The chemical problem at this site was one of mixed character: greasy leucine and methionine side chains sat on exposed strands, close to charged groups, hydroxyls and backbone atoms that need polar partners once buried. The target was an ArsR family transcriptional regulator from Nitrososphaerota, and the binder was a 79-residue minibinder.

Target sequence: MYVGNILAILDKKKSKENINDVYETVYVATHPTRLNILIRLESGKVYASKLEEMINVDRKIISFHLSKLEKAGLVASEYGLMTSKTRPMAVRYYSLTTEGEKMVKKLKSILSD

Starting binder: MPKPKALKLGESATYKVKSNDEARRFRQAALRVARENGLRGYLSFRDDDDGTLTVKFIDDAEMDRVAASKDPKQLVLPL

Folding the sequences together gives this model.
């Protein structure tokens, strides 16, 4: 059952030279913390310190996982202005890429079966 | 991807985007168009769940209000 669903994910790539890359991307997405981040991002973009709060991990840990997700092409970031107290500051917002959305949907389908 | 137009201060325009990727590309294109037209201030972007993206050219006072709201659907970028 789980093997069949993983093979279905690999078939969606439809490229022999990408099997190693697909394995790496699935590996990145299935880490418990990173999967939690991906699921939280389904509702829209979230800035980094809000993700710390939502996932209940410190900044160093969340930054590490977000870096891995971004390198794998599953999330992307943008800077935007947020007023903290009395002055604007640049903050980094994260959102799912198209590939990240596809990955989350597939993984959730596997878990709900 | 829709093509952004240069806005007047306080003007809004609404666009449709198909994905987060397209929305990010659009925001960068909108900034480029505004900067090429010599505009100063900020662009405020609002993403709605239906793929609607609203752009508004705003001044410092409105930037302070929008950025203070911490609304996850809003993004304010400087020109």
């Amino acid at each position: 059952m789980y093997v069949g669903n993983i093979l279905a994910i690999l078939d969606k790539k439809k490229s022999k030279e990408n099997i190693n890359d697909v394995y790496e991307t699935v590996y990145v997405a299935t880490h418990p913390t990173r999967l939690n981040i991906l699921i939280r991002l389904e509702s829209g973009k979230v800035y980094a310190s809000k993700l710390e709060e939502m996932i209940n991990v410190d900044r160093k840990i969340i930054s590490f996982h977000l870096s891995k997700l971004e390198k794998a092409g599953l999330v992307a970031s943008e800077y935007g202005l947020m007023t903290s107290k009395t002055r604007p500051m640049a903050v980094r917002y994260y959102s799912l890429t198209t590939e990240g959305e596809k990955m989350v949907k597939k993984l959730k389908s596997i878990l709900s079966d | 991807m829709p093509k952004p137009k240069a806005l007047k201060l306080g003007e809004s325009a609404t666009y449709k985007v198909k994905s987060n990727d397209e929305a990010r590309r659009f925001r960068q294109a909108a900034l480029r168009v505004a900067r090429e037209n010599g505009l100063r201030g900020y662009l405020s972007f609002r993403d709605d769940d239906d793929g609607t993206l609203t752009v508004k050219f705003i001044d410092d006072a409105e930037m302070d209000r929008v950025a203070a709201s911490k609304d996850p659907k809003q993004l304010v970028l400087p020109l």

All structures and binding effects here were computed, and however believable they look, none was measured. A script chose the substitutions, and each mutant was built on and compared with the reference, meaning the best design up to that point. Residues belong to the binder unless marked as the target's.

## Mutant 1: D47Y, K73E, P78V

Asp47 on strand 2 formed a salt bridge with target Lys45, which loop residue Lys73 only grazed. Pro78 on strand 4 rested against target Leu81. Predicted binding was far weaker after these substitutions, with no reliable docking left to inspect. Losing the proline ring may have loosened strand 4, but the cause could not be isolated.

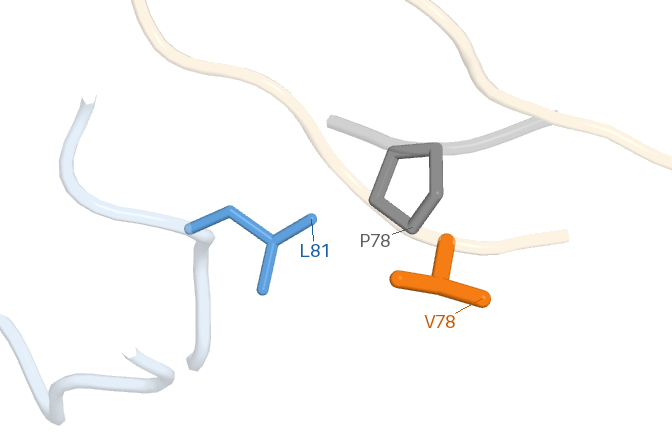
P78V beside target Leu81, with the old side chain in gray, the new one in orange and target residues in blue. Dashes in these pictures mark polar contacts in a single prediction; the text counts only contacts that most of the models share.

## Mutant 2: R40K, F57Y, D64K

Arg40 in a loop and Phe57 on strand 3 had no lasting contact with the target, while Asp64 on helix 2 brushed target Thr83. This mutant outperformed the starting design in silico and became the reference. Lys40 and Tyr57 stayed out of the interface and Lys64 still only brushed Thr83, so the contacts did not explain the gain.

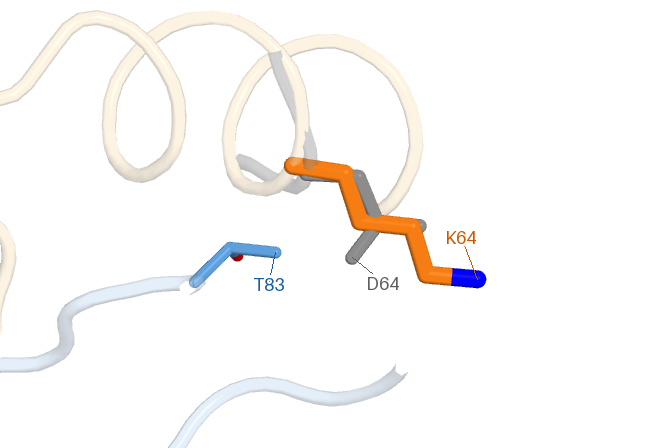
D64K near target Thr83.

## Mutant 3: N20A, R24W, L75I

On helix 1, Asn20 hydrogen-bonded to target Glu101 and the backbone of target Leu96, while Arg24 lay over target Ala76 and Glu78 and bonded to target Ser95. Leu75 on strand 4 nestled among target Lys45, Glu78, Gly80 and Tyr93. The combination was computed to be highly unfavorable, and no dependable complex emerged. Alanine has no side-chain hydrogen bonds to offer and tryptophan is a poor mimic of arginine, so helix 1 probably lost its polar grip.

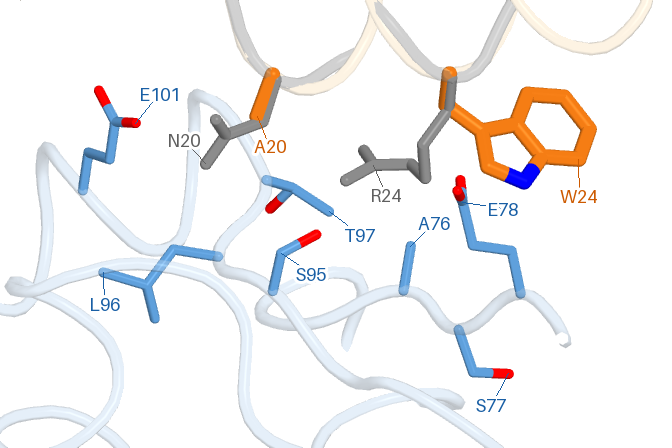
R24W and N20A overlaid on the reference pose, near target Glu78, Ser95, Leu96 and Glu101.

## Mutant 4: R27F, Y42S, Q74R

Arg27 on helix 1 lay against target Glu78 in a salt bridge, though it also came close to the like charge of target Lys45. Tyr42 on strand 2 covered target Leu81, and Gln74 on strand 4 skimmed that same lysine. The substitutions were predicted to be very harmful, leaving the placement uncertain. Phenylalanine cannot form a salt bridge and serine offers little cover for a leucine, so either loss could have contributed.

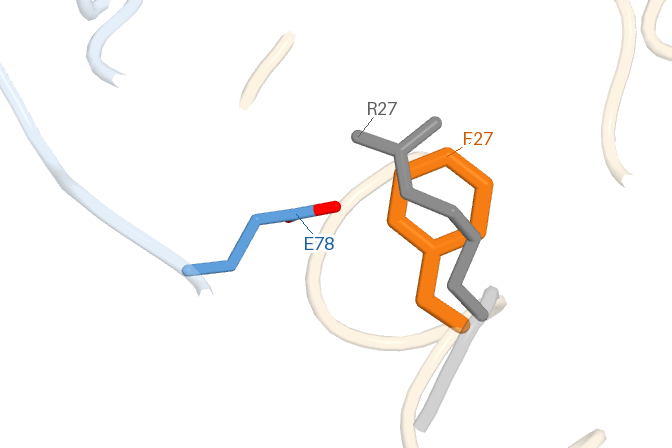
R27F overlaid on the reference pose, beside target Glu78.

## Mutant 5: K64R, A67V, L75I

Ala67 on helix 2 sat against target Met82 and Thr83, sharing a backbone hydrogen bond with the latter. Lys64 lightly touched target Thr83, and Leu75 occupied its niche by target Tyr93. The mutant underperformed in silico and was dropped.

Arg64 reached target Pro88, and Ile75 kept the leucine's partners. Val67 added packing against target Leu81 and Pro88, but the backbone bond disappeared. Its branched side chain may have held the main chains apart, a cost that extra packing apparently did not repay. Since Ile75 still docked here, the helix 1 substitutions became the likelier culprits in mutant 3.

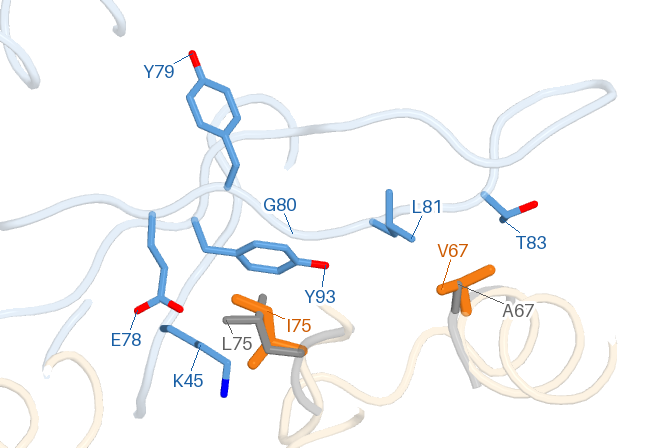
L75I and A67V among target Lys45, Glu78, Leu81, Thr83 and Tyr93.

## Mutant 6: N20S, R27K, L75F

Asn20 linked target Leu96 and Glu101, Arg27 paired with target Glu78, and Leu75 packed beside that glutamate. Predicted binding came out much weaker, with no trustworthy pose. Although each substitution looked conservative, serine is shorter than asparagine, lysine lacks arginine's forked hydrogen-bonding group, and phenylalanine is bulkier than leucine. Shape and reach may have mattered as much as chemical class.

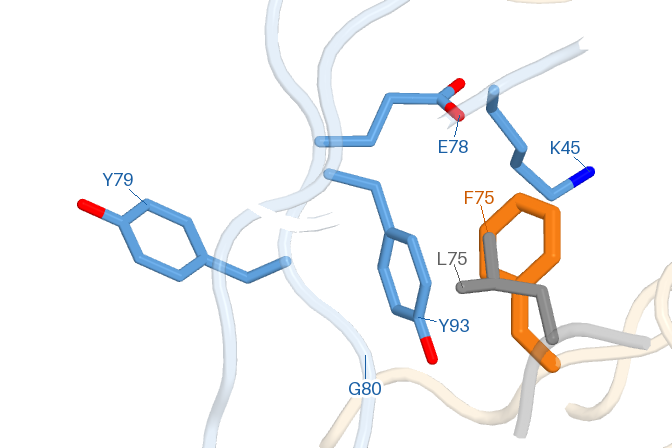
L75F among target Lys45, Glu78, Gly80 and Tyr93.

## Mutant 7: D21I, M63H, A67F

Asp21 on helix 1 touched target Thr97 and hydrogen-bonded to both the backbone and side chain of target Thr98. On helix 2, Met63 lay on target Leu81 and Pro88, and Ala67 adjoined target Met82 and Thr83. In silico this mutant fell far below the reference and found no convincing fit. Isoleucine cannot make the aspartate's hydrogen bonds, and the new rings may have crowded the snug helix 2 contact.

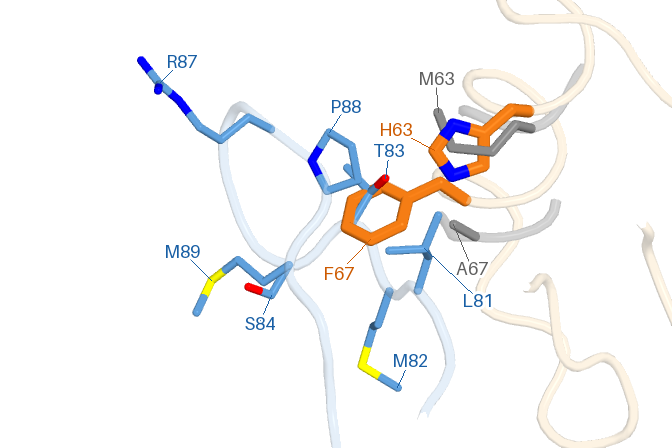
A67F and M63H overlaid on the reference pose, near target Leu81, Met82, Thr83 and Pro88.

## Mutant 8: R24N, A67T, V76W

Arg24 reached target Ser95, while Ala67 and Val76 made backbone hydrogen bonds with target Thr83 and Leu81, respectively. Val76, on strand 4, also packed against that leucine. The set was computed to be strongly unfavorable, and the docking became unreliable. Asparagine was probably too short to stand in for arginine, threonine branches like the earlier valine, and tryptophan could have obstructed the backbone pairing.

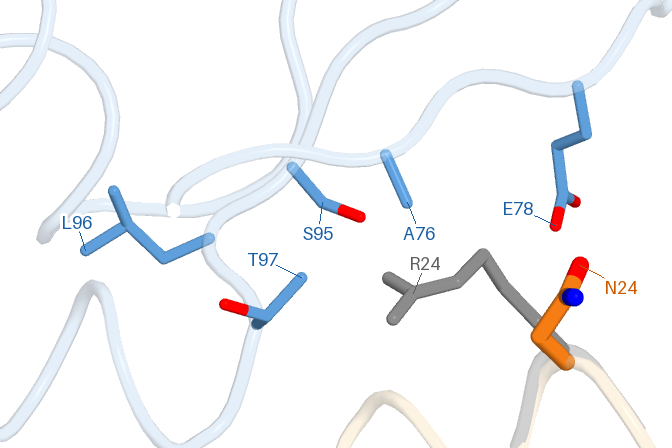
R24N overlaid on the reference pose, near target Ala76, Glu78 and Ser95.

## Mutant 9: R24Y, M63A

Arg24 stretched across target Ala76 and Glu78 to Ser95, and Met63 covered target Leu81 and Pro88. Replacing both was predicted to do severe harm, and no binding mode could be trusted. Tyrosine lacks the charge and flexibility that suit a place beside glutamate, while alanine would leave a hydrophobic gap. Separate parts of the interface may have suffered at once.

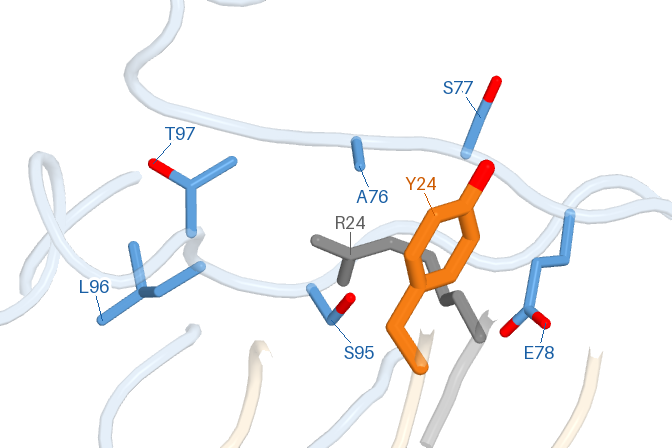
R24Y near target Ala76, Glu78 and Ser95.

## Mutant 10: R25E, A67S, K73Y

Arg25 on helix 1 made no persistent target contact, Ala67 held its backbone bond with target Thr83, and Lys73 grazed target Lys45. Predicted binding was stronger, and all three substitutions were carried forward.

Ser67 kept the backbone bond, packed against target Leu81 and Met82, and gained hydrogen bonds to the backbone and side chain of target Thr83. Glu25 stayed out of contact, and Tyr73 only skimmed target Ser43 and Lys45. The serine was the most plausible contributor, offering a hydroxyl without threonine's extra methyl group, though it was never tested alone.

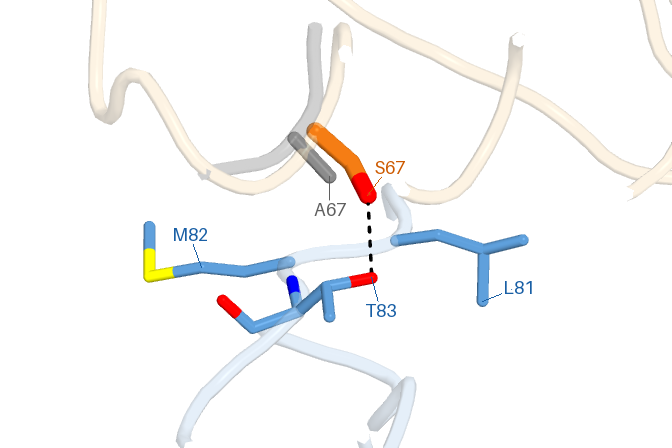
A67S beside target Leu81, Met82 and Thr83.

## Mutant 11: N20Y, Y42F, A68P

Asn20 bonded to target Leu96 and Glu101, Tyr42 leaned on target Leu81, and Ala68 on helix 2 hardly touched target Thr83. This mutant badly underperformed in silico, giving no credible complex. Tyrosine probably could not reproduce the asparagine's bonds, and proline may have distorted the helix next to Ser67. Any effect of the milder Y42F was hidden.

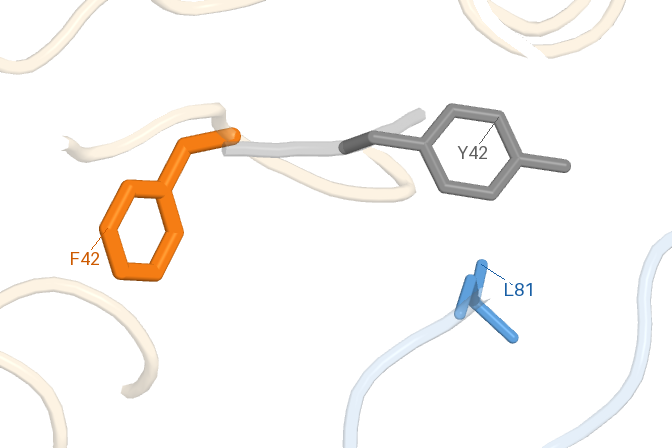
Y42F overlaid on the reference pose, beside target Leu81.

## Mutant 12: S44N, D47H

Both positions lay on strand 2, where Ser44 had no regular target partner and Asp47 formed its salt bridge with target Lys45. The pair was computed to be favorable and went into the new reference.

Neither Asn44 nor His47 held a steady contact. Elsewhere, the Gln74 backbone gained a hydrogen bond to target Lys45, and Arg27 no longer sat close to that positive charge. Releasing the lysine from its salt bridge may have let it settle more comfortably. That bridge was evidently dispensable, so its loss alone was unlikely to explain mutant 1.

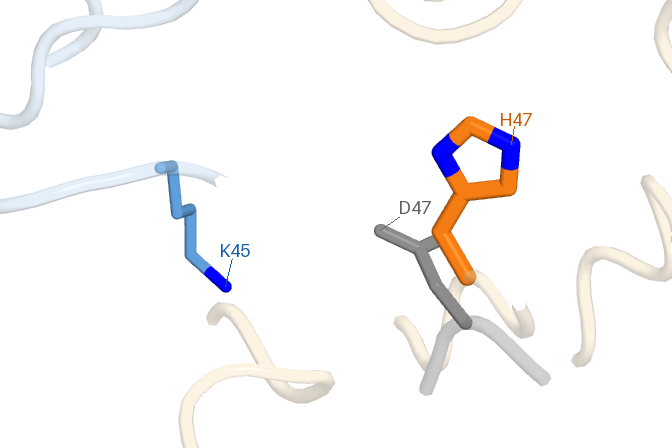
D47H near target Lys45.

## Mutant 13: R24I, P72W

Arg24 still bonded to target Ser95, and the backbone of loop residue Pro72 bonded to target Lys45. The result was far weaker predicted binding and an unresolved placement. Isoleucine removed the polar tip at position 24, while giving up proline's rigidity may have shifted the loop backbone away from the lysine.

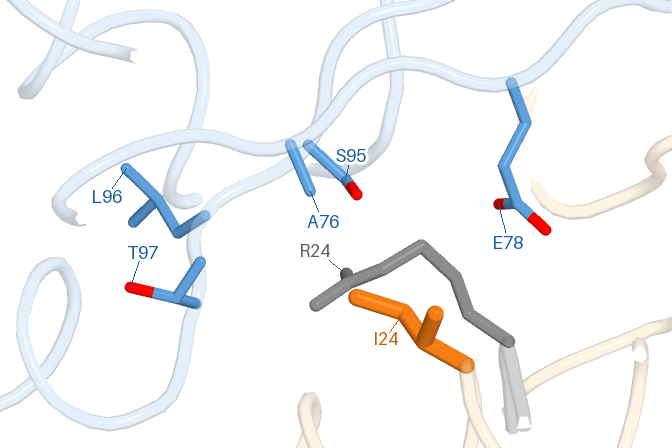
R24I near target Ala76, Glu78 and Ser95.

## Mutant 14: R27Q, L75R

Arg27 was salt-bridged to target Glu78, and Leu75 packed among target Lys45, Glu78 and Tyr93. These substitutions were predicted to be highly damaging, with no well-defined pose. Glutamine gave up the charge pairing, and arginine at 75 would bring a positive charge up against the target's lysine, where a compact hydrocarbon had fitted.

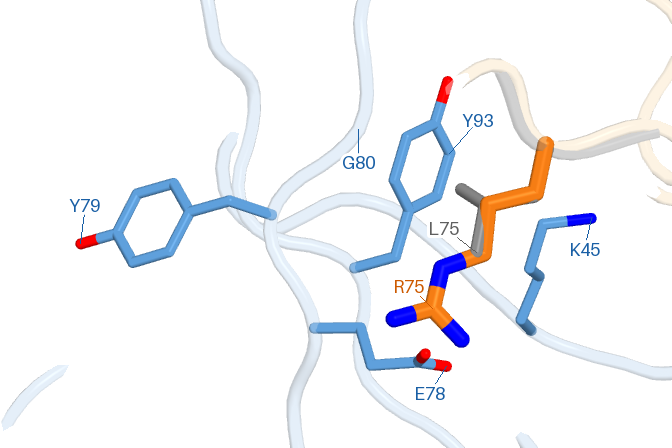
L75R overlaid on the reference pose, among target Lys45, Glu78 and Tyr93.

## Mutant 15: L75V, L77M, P78L

Along strand 4, Leu75 met target Lys45, Glu78 and Tyr93, Leu77 brushed target Glu78, Tyr79 and Gly80, and Pro78 rested on target Leu81. The changes were computed to be unfavorable, so the reference stood.

The shorter Val75 lost contact with target Glu78, which Met77 now packed against, and Leu78 only grazed target Leu81. The strand remained hydrophobic but seemed to fit less closely.

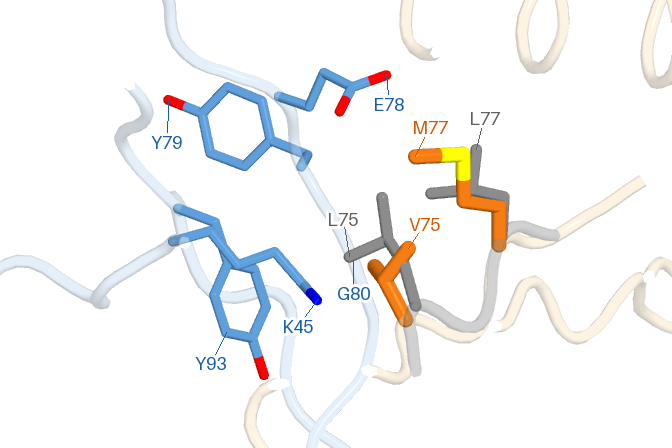
L75V and L77M near target Lys45, Glu78, Gly80 and Tyr93.

## Mutant 16: N20S, R24E, A68V

Asn20 and Arg24 tied helix 1 to target Leu96, Glu101 and Ser95, while Ala68 made glancing contact with target Thr83. Predicted binding dropped sharply, and no reliable arrangement was found. Glutamate at 24 would face the like charge of target Glu78, and the shorter serine probably compounded the problem.

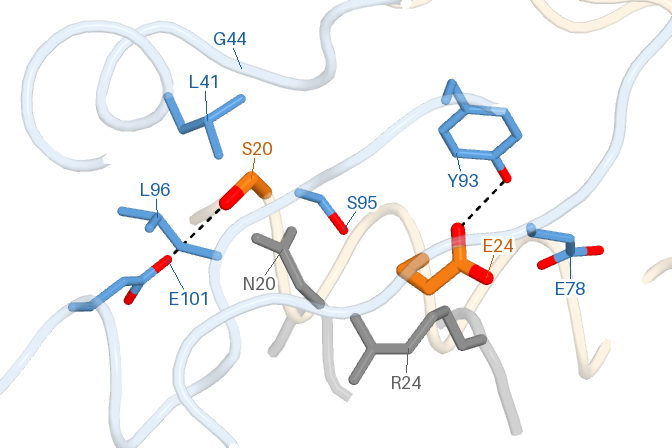
R24E and N20S near target Glu78, Ser95, Leu96 and Glu101.

## What this target wanted

The best design was mutant 12, which carried R25E, R40K, S44N, D47H, F57Y, D64K, A67S and K73Y. It far outperformed the start in silico and had a confidently predicted interface.

Final binder: MPKPKALKLGESATYKVKSNDEAREFRQAALRVARENGLKGYLNFRHDDDGTLTVKYIDDAEMKRVSASKDPYQLVLPL

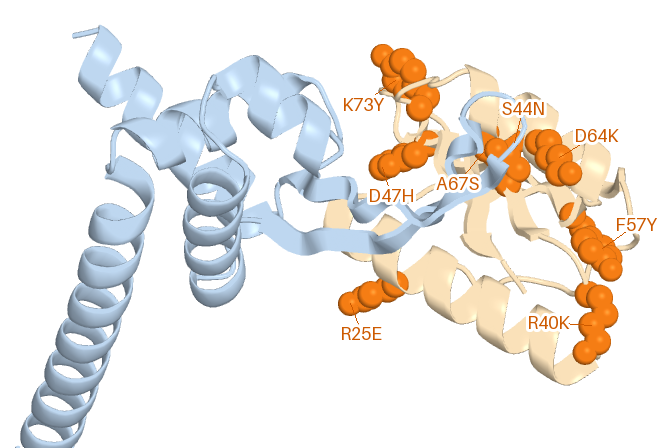
The final complex, with the target in pale blue, the binder in pale orange and side chains that differ from the start as orange spheres.

Substitutions always came in groups, so these preferences are inferences. On helix 1, the predictions favored precise polar partners: Asn20 for target Leu96 and Glu101, Asp21 for target Thr98, Arg24 for target Ser95 and Arg27 for target Glu78. Every mutant that altered one of these fared far worse.

Around target Leu81, they favored close packing from Tyr42, Met63, Val76 and Pro78, with the Val76 backbone bond intact. Position 67 did best with a small, unbranched hydroxyl side chain facing target Thr83, and position 75 with leucine against target Tyr93. Target Lys45 was well served by backbone bonds from Pro72 and Gln74, with no need for a salt bridge.

The predictions argued against stripping polar groups from the contact face of helix 1, placing branched or bulky residues at 67, reshaping the strand 4 contacts, or setting like charges against target Lys45 and Glu78.